The surface covered by this binder, on a blue (type 1) copper domain-containing protein from unclassified Gemmatimonadota, consisted mostly of loops, with a short stretch of strand alongside. The effects of all swaps, like the structures themselves, were computed by prediction and not measured.

Target sequence: MRRIQWIVAAALAALTACGGATSPLGGGGDGGGGGGASPVGHVTVGNIFFRSAHNGSQNPAVDTIAAGESVTWTWNAAGSHTVQSTGVPPEIFRNSVVMAGANDTYTVTFRNPGTYSYDCAIHGSAMTGTIVVQ

Starting minibinder, 92 residues: QLNNVYDEDDPKYIEFKKLLEEVQKKKGMSALEILLAFKEYNKKHGKSPGGAVKVKRQFLVKVLGISEKLIEEMSVEDVLMMFEILQPLAQQ

The binder's N-terminal loop lay along target Arg94, Val97, Met99 and Tyr106. Its helix 3 met target Gln84 and Ala121, and its helix 5 reached target Asn95 and Ala121. This design was the first reference, the best so far, on which mutants were built and against which they were judged.

The first mutant, p.Asn3Pro + p.Lys56Pro, replaced a loop residue with no steady contact and a helix 3 lysine hydrogen-bonded to target Gln84. Its predicted hold on the target was looser, and no reliable pose emerged. Proline cannot supply lysine's hydrogen bond and may have distorted either the helix or the loop.

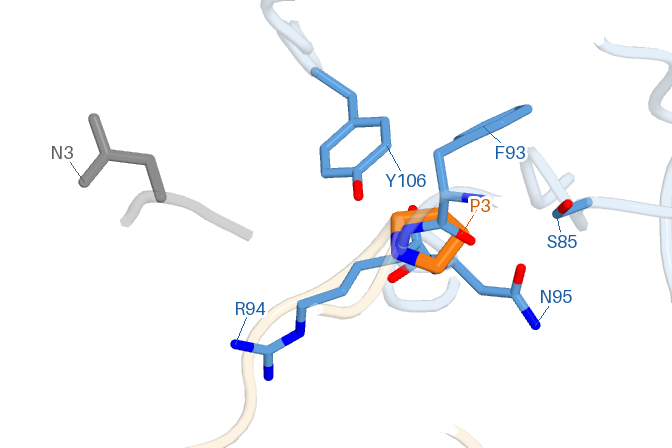
p.Asn3Pro overlaid on the reference pose near target Arg94 and Tyr106, with the old side chain gray, the new one orange and target residues blue. Throughout, dashed lines are the polar contacts of just the one model drawn; only those that persist from model to model count as bonds in the text.

In p.Gln1Trp + p.Glu33Ser, the outgoing glutamine only grazed target Arg94, and the helix 2 glutamate had no regular partner. The mutant was annotated as lowering predicted affinity. Its placement was uncertain, and the sparse original contacts did not explain the loss.

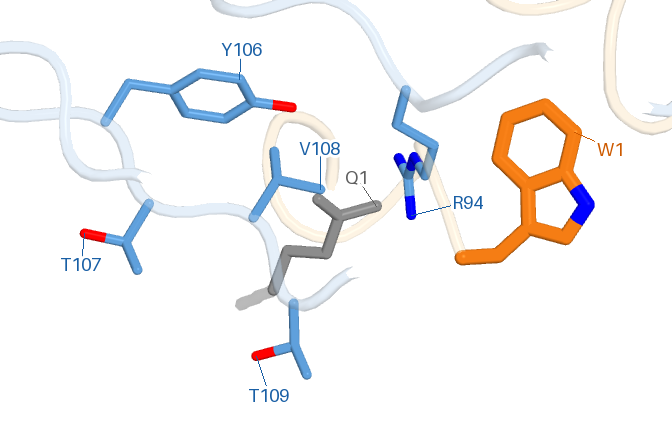
p.Gln1Trp overlaid on the reference pose near target Arg94 and Tyr106.

The pair p.Asn4Ser + p.Pro49Val altered a well-connected loop position. Binder Asn4 paired its backbone with target Val97, rested on Met99 and hydrogen-bonded to the Thr105 backbone, while Pro49 brushed target Thr86 and Asp119. With these swaps, the complex was expected to be less stable. No dependable pose was found; serine may have been too short to stand in for asparagine.

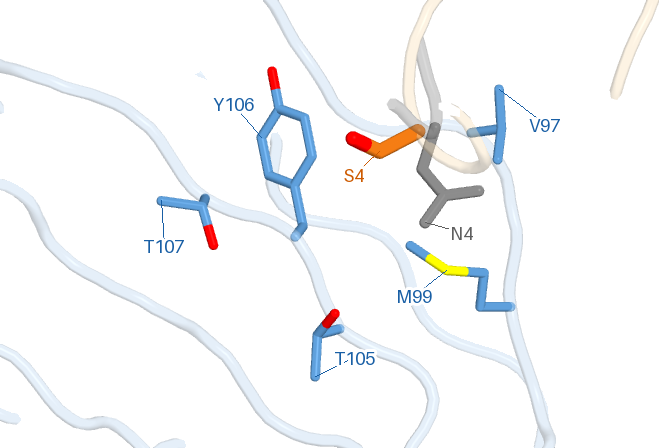
p.Asn4Ser overlaid on the reference pose near target Val97, Met99 and Thr105.

Next came p.Leu32Gln + p.Leu36Met + p.Val53Arg. Neither helix 2 leucine touched the target consistently, whereas Val53 in helix 3 shared a backbone hydrogen bond with target Ala121. The modelled grip weakened, leaving no trustworthy pose. Arginine may have crowded that close approach, or the leucine swaps may have disturbed the binder's own packing.

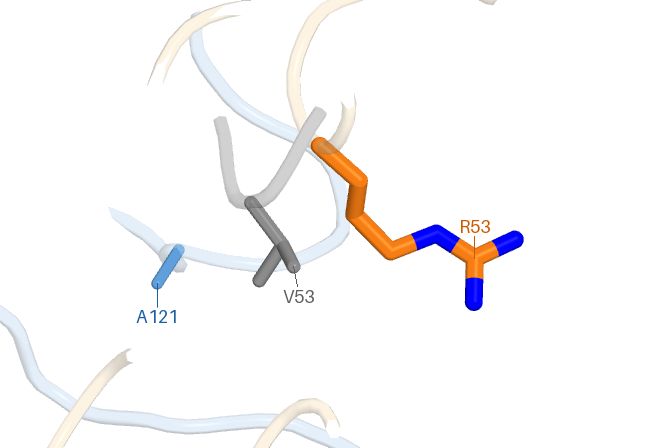
p.Val53Arg overlaid on the reference pose beside target Ala121.

The mutant p.Asn4Met + p.Tyr6Ile + p.Glu8Gln reworked the N-terminal loop. Besides Asn4's contacts, it involved Tyr6, which lay on target Val97 and bonded through its backbone to Arg94, and Glu8, then without a steady partner. It was classed as affinity-lowering in the prediction and could not be placed with confidence. Losing a polar amide and an aromatic ring together plausibly undermined the loop's fit.

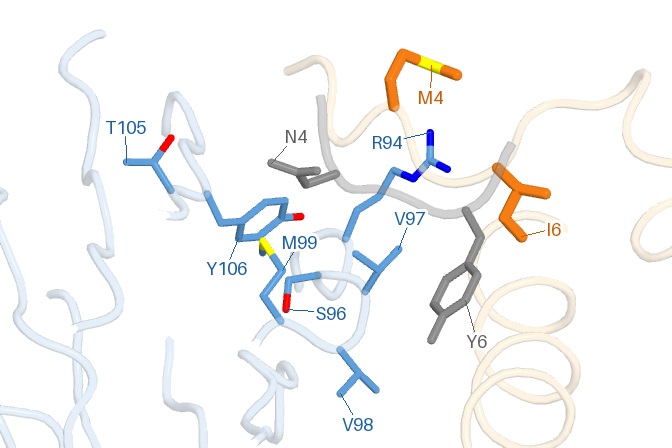
p.Asn4Met and p.Tyr6Ile overlaid on the reference pose near target Arg94, Val97 and Met99.

In p.Asn3Asp + p.Phe38Tyr + p.Lys39Thr, the only original contact was a glancing one between Lys39, in helix 2, and target Val88. The complex was predicted to be far more stable, and this mutant became the reference. Asp3 and Thr39 merely skimmed target Tyr106 and Val88, respectively, and Tyr38 found no partner, but the pose shifted. Binder Glu8 and Glu84 formed salt bridges with target Arg94, and Leu32 met target Pro89, while backbone hydrogen bonds from binder Gly50, Gly51 and Val53 disappeared. The benefit seemed indirect and could not be assigned to one swap.

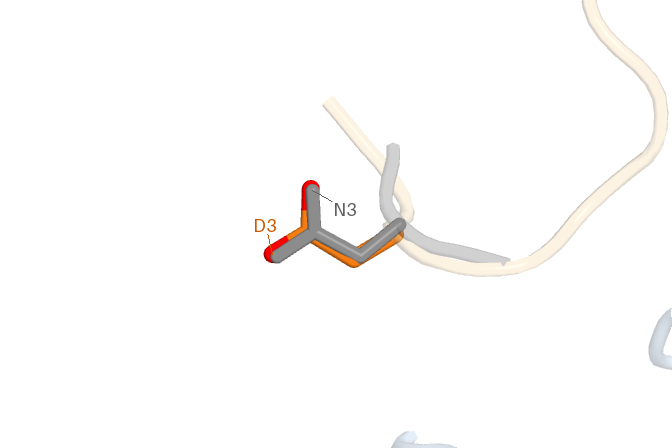
p.Asn3Asp, with no target residue near enough to be drawn.

The swaps p.Leu2Phe + p.Gln87Glu replaced a loop leucine resting on target Arg94 and a helix 5 glutamine hydrogen-bonded to target Asn95 and the Phe93 backbone. The computed hold was much looser, with no credible pose. Glutamate lacks glutamine's hydrogen-bond donor, which a backbone carbonyl would need, although the bulkier phenylalanine could also have interfered.

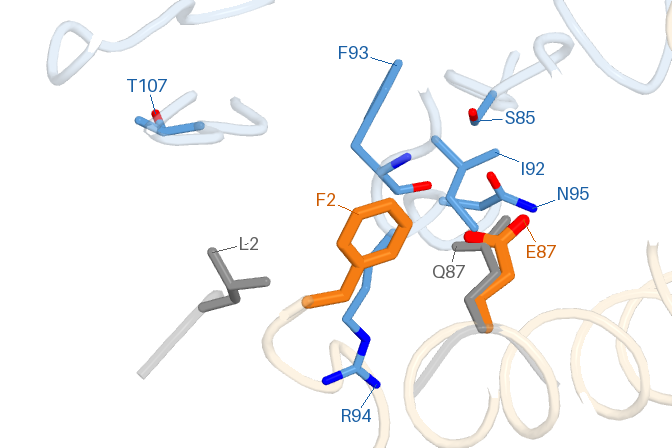
p.Gln87Glu and p.Leu2Phe overlaid on the reference pose near target Phe93, Arg94 and Asn95.

In p.Gly51Met + p.Glu77Asp + p.Glu84Asp, the glycine had no lasting contact. In helix 5, Glu77 leaned on target Val98, and Glu84 lay against target Arg94 and Asn95, forming a salt bridge with the arginine. The mutant was marked as strongly lowering predicted affinity. Met51 found no partner, Asp77 scarcely reached Val98, and Asp84 bonded to Asn95 without the salt bridge. The pose moved and binder Asn4 lost its contacts. Aspartate at position 84 was perhaps too short despite keeping the charge.

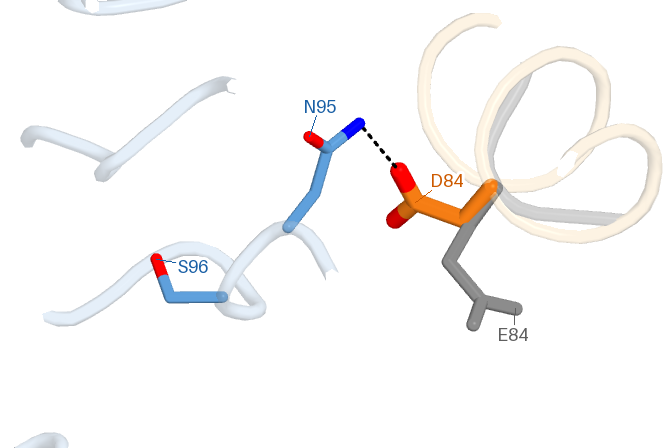
p.Glu84Asp near target Asn95 and Ser96, with the reference binder overlaid on the new pose.

The mutant p.Pro49Leu + p.Leu80Met changed a helix 3 proline, now clear of the target, and a helix 5 leucine seated on target Ala121. The expected complex was much less stable. Met80 still met Ala121 and Leu49 made no steady contact, yet the binder shifted, losing Glu8's salt bridge to target Arg94 and Glu84's packing on target Asn95. Two more flexible residues may have positioned the helices less well.

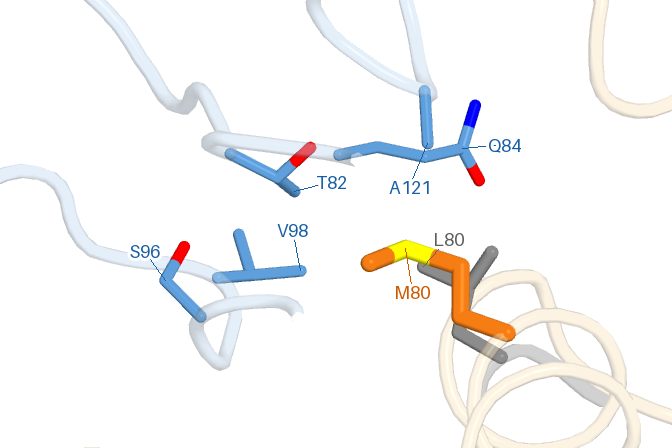
p.Leu80Met near target Gln84, Val98 and Ala121.

Alone, p.Glu84Met removed the carboxylate paired with target Arg94, on a side chain that also rested against Asn95. The predicted hold was far looser, and no convincing pose remained. Methionine offers similar length without charge, so this result and the aspartate mutant together suggested a need for both charge and reach.

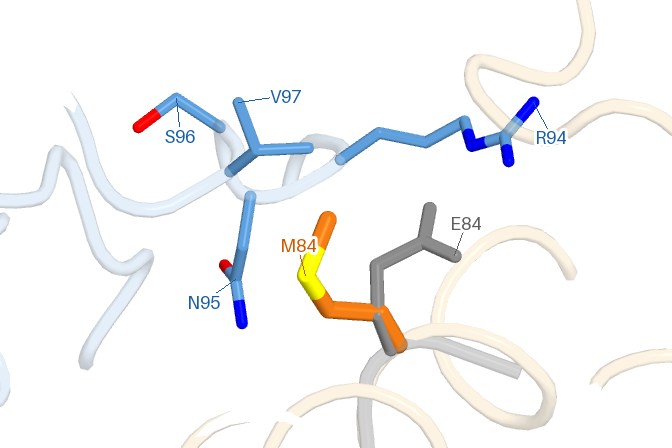
p.Glu84Met overlaid on the reference pose near target Arg94 and Asn95.

The swap p.Gly46Tyr put an aromatic ring at a loop position with no steady target contact. It was annotated as greatly enhancing predicted affinity and became the reference. In an adjusted pose, Tyr46 lay on target Gly124 and hydrogen-bonded to the backbone of His123 and Ala126. Glycine leaves a loop's main chain exposed, which probably suited a flat ring tipped with a hydroxyl.

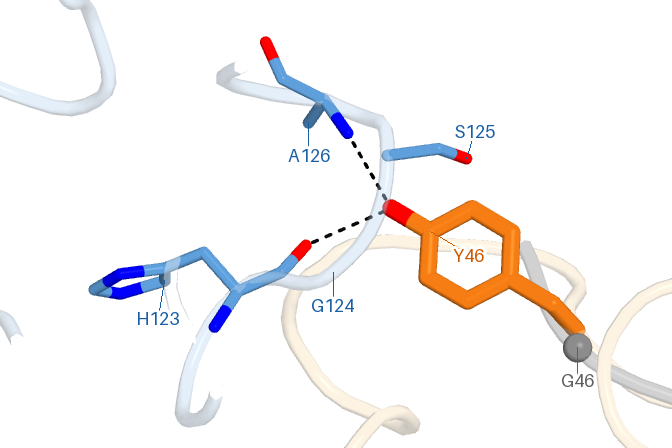
p.Gly46Tyr beside target His123, Gly124 and Ala126, with the previous binder overlaid on the new pose.

In p.Thr39Lys + p.Pro88Asn, which restored the original lysine, neither outgoing residue had a consistent partner. The modelled complex was more stable, and both swaps passed into the reference. Lys39 lay across target Val88 and bonded to the Thr86 backbone. Binder Asn88 made no steady contact, but as the pose shifted, neighbouring Gln87 engaged target Ile92 and the Phe93 backbone, and Glu84 bonded to the Asn95 backbone. Lysine's reach, a helix 5 relieved of proline, or both may have helped.

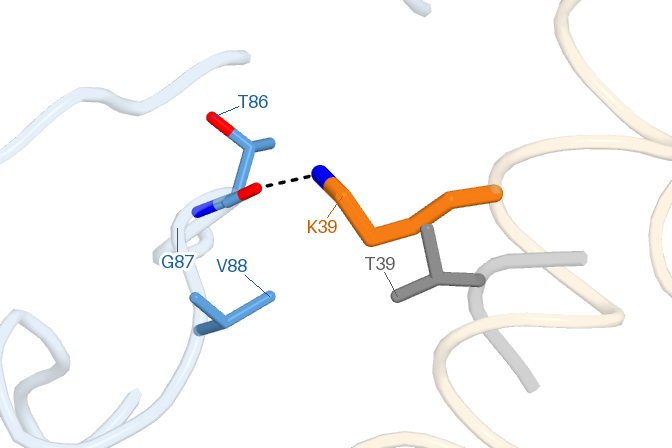
p.Thr39Lys near target Thr86, Gly87 and Val88.

The pair p.Tyr46Asp + p.Glu77Asp replaced the ring lying on target Gly124 and shortened the side chain resting on target Val98. The predicted hold was about as firm as before, and the reference was kept. Asp46 bonded to the target Ser125 backbone, while Asp77 hardly touched Val98. Binder Pro49 and Ala52 left target His123, but Leu32 regained target Pro89. A different backbone hydrogen bond apparently could serve at position 46, and shortening residue 77 seemed tolerable.

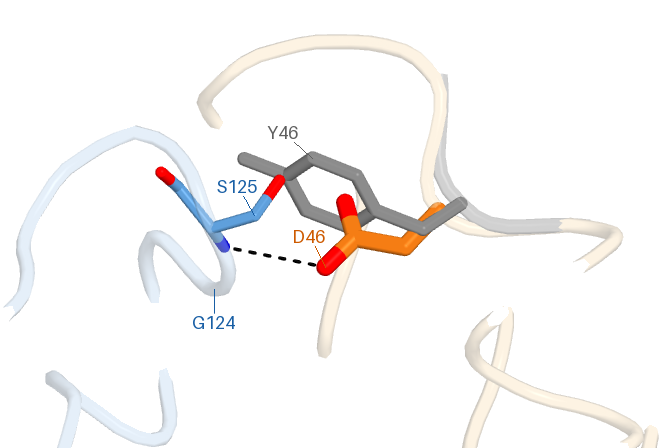
p.Tyr46Asp near target Gly124 and Ser125, with the reference binder overlaid on the new pose.

With p.Lys56Glu, the charge was reversed on a side chain that bonded to target Gln84 and rested on Ala121. The mutant was rated as sharply lowering predicted affinity and had no reliable pose. Like the earlier proline, glutamate presumably could not reproduce lysine's long hydrocarbon stem and terminal donor.

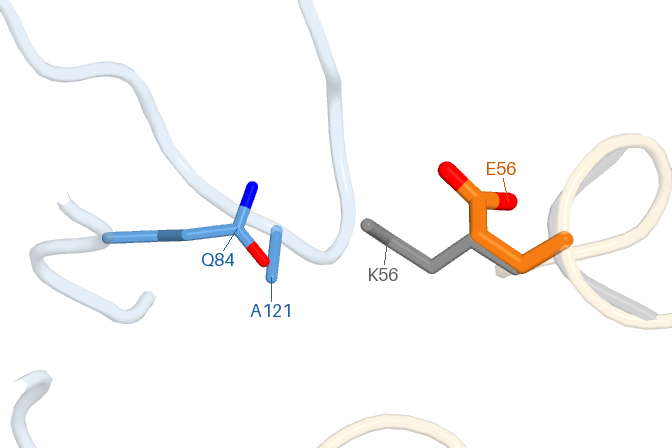
p.Lys56Glu overlaid on the reference pose near target Gln84 and Ala121.

The swap p.Asp3Pro affected a residue that only brushed target Gln5 and Tyr106. The complex was computed to be much less stable. Pro3 had no steady partner, and in the shifted pose binder Asn4 lost target Val97 and Met99, while Val5 lost target Tyr106. Proline's constrained backbone probably misaligned its neighbours, as it may have in the first mutant.

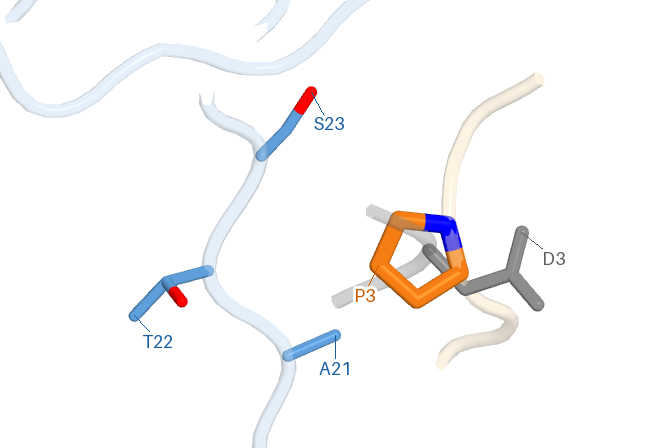
p.Asp3Pro near target Ala21, Thr22 and Ser23, with the reference binder overlaid on the new pose.

In p.Leu36Glu + p.Tyr46Ser + p.Leu80Tyr, Leu36 had grazed target Val88, Tyr46 had gripped the target's His123–Ala126 loop, and Leu80 had sat on target Ala121. The expected hold was far looser, and the pose was unresolved. Since a mutant carrying Asp46 had been tolerated, losing the ring was not an obvious explanation. Serine's short reach, new charge at position 36 or bulk at position 80 could each have contributed.

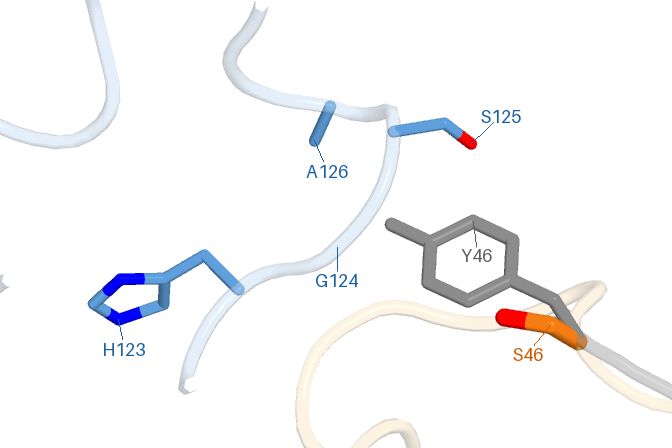
p.Tyr46Ser overlaid on the reference pose near target His123, Gly124, Ser125 and Ala126.

The best design overall was therefore p.Asn3Asp + p.Phe38Tyr + p.Gly46Tyr + p.Pro88Asn. Its interface was modelled with confidence, and it was predicted to bind far better than the starting design.

Final sequence: QLDNVYDEDDPKYIEFKKLLEEVQKKKGMSALEILLAYKEYNKKHYKSPGGAVKVKRQFLVKVLGISEKLIEEMSVEDVLMMFEILQNLAQQ

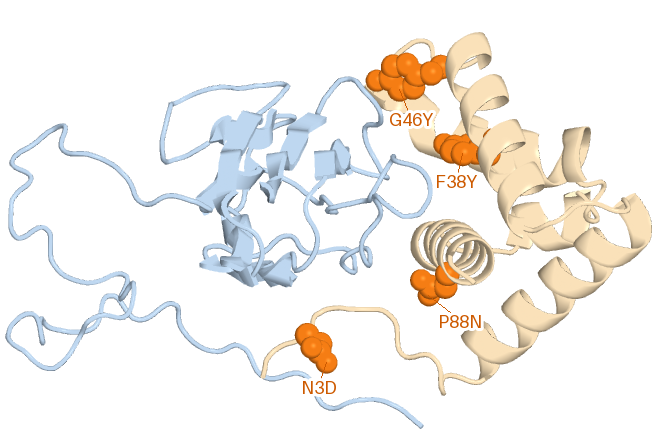
The final complex, with the target pale blue, the binder pale orange and side chains that differ from the start as orange spheres.

The predictions favored a binder that met target Arg94 with acidic side chains, Glu8 and especially Glu84, and offered polar partners to exposed loop backbone. Tyrosine at binder position 46 served the target's His123–Ala126 loop, with aspartate a plausible alternative. Gln87 served target Phe93 and Asn95, and the long donors Lys56 and Lys39 reached target Gln84 and Thr86. Binder Asn4, Val5 and Tyr6 followed the patch formed by target Val97, Met99 and Tyr106, while Leu80 covered target Ala121.

The clearest things to avoid, each predicted from a single swap, were proline at binder position 3, glutamate at 56 and loss of the charge at 84. Shortening residue 84, making residue 87 acidic and replacing Asn4 or Leu80 were also disfavored, though only in combination with other swaps.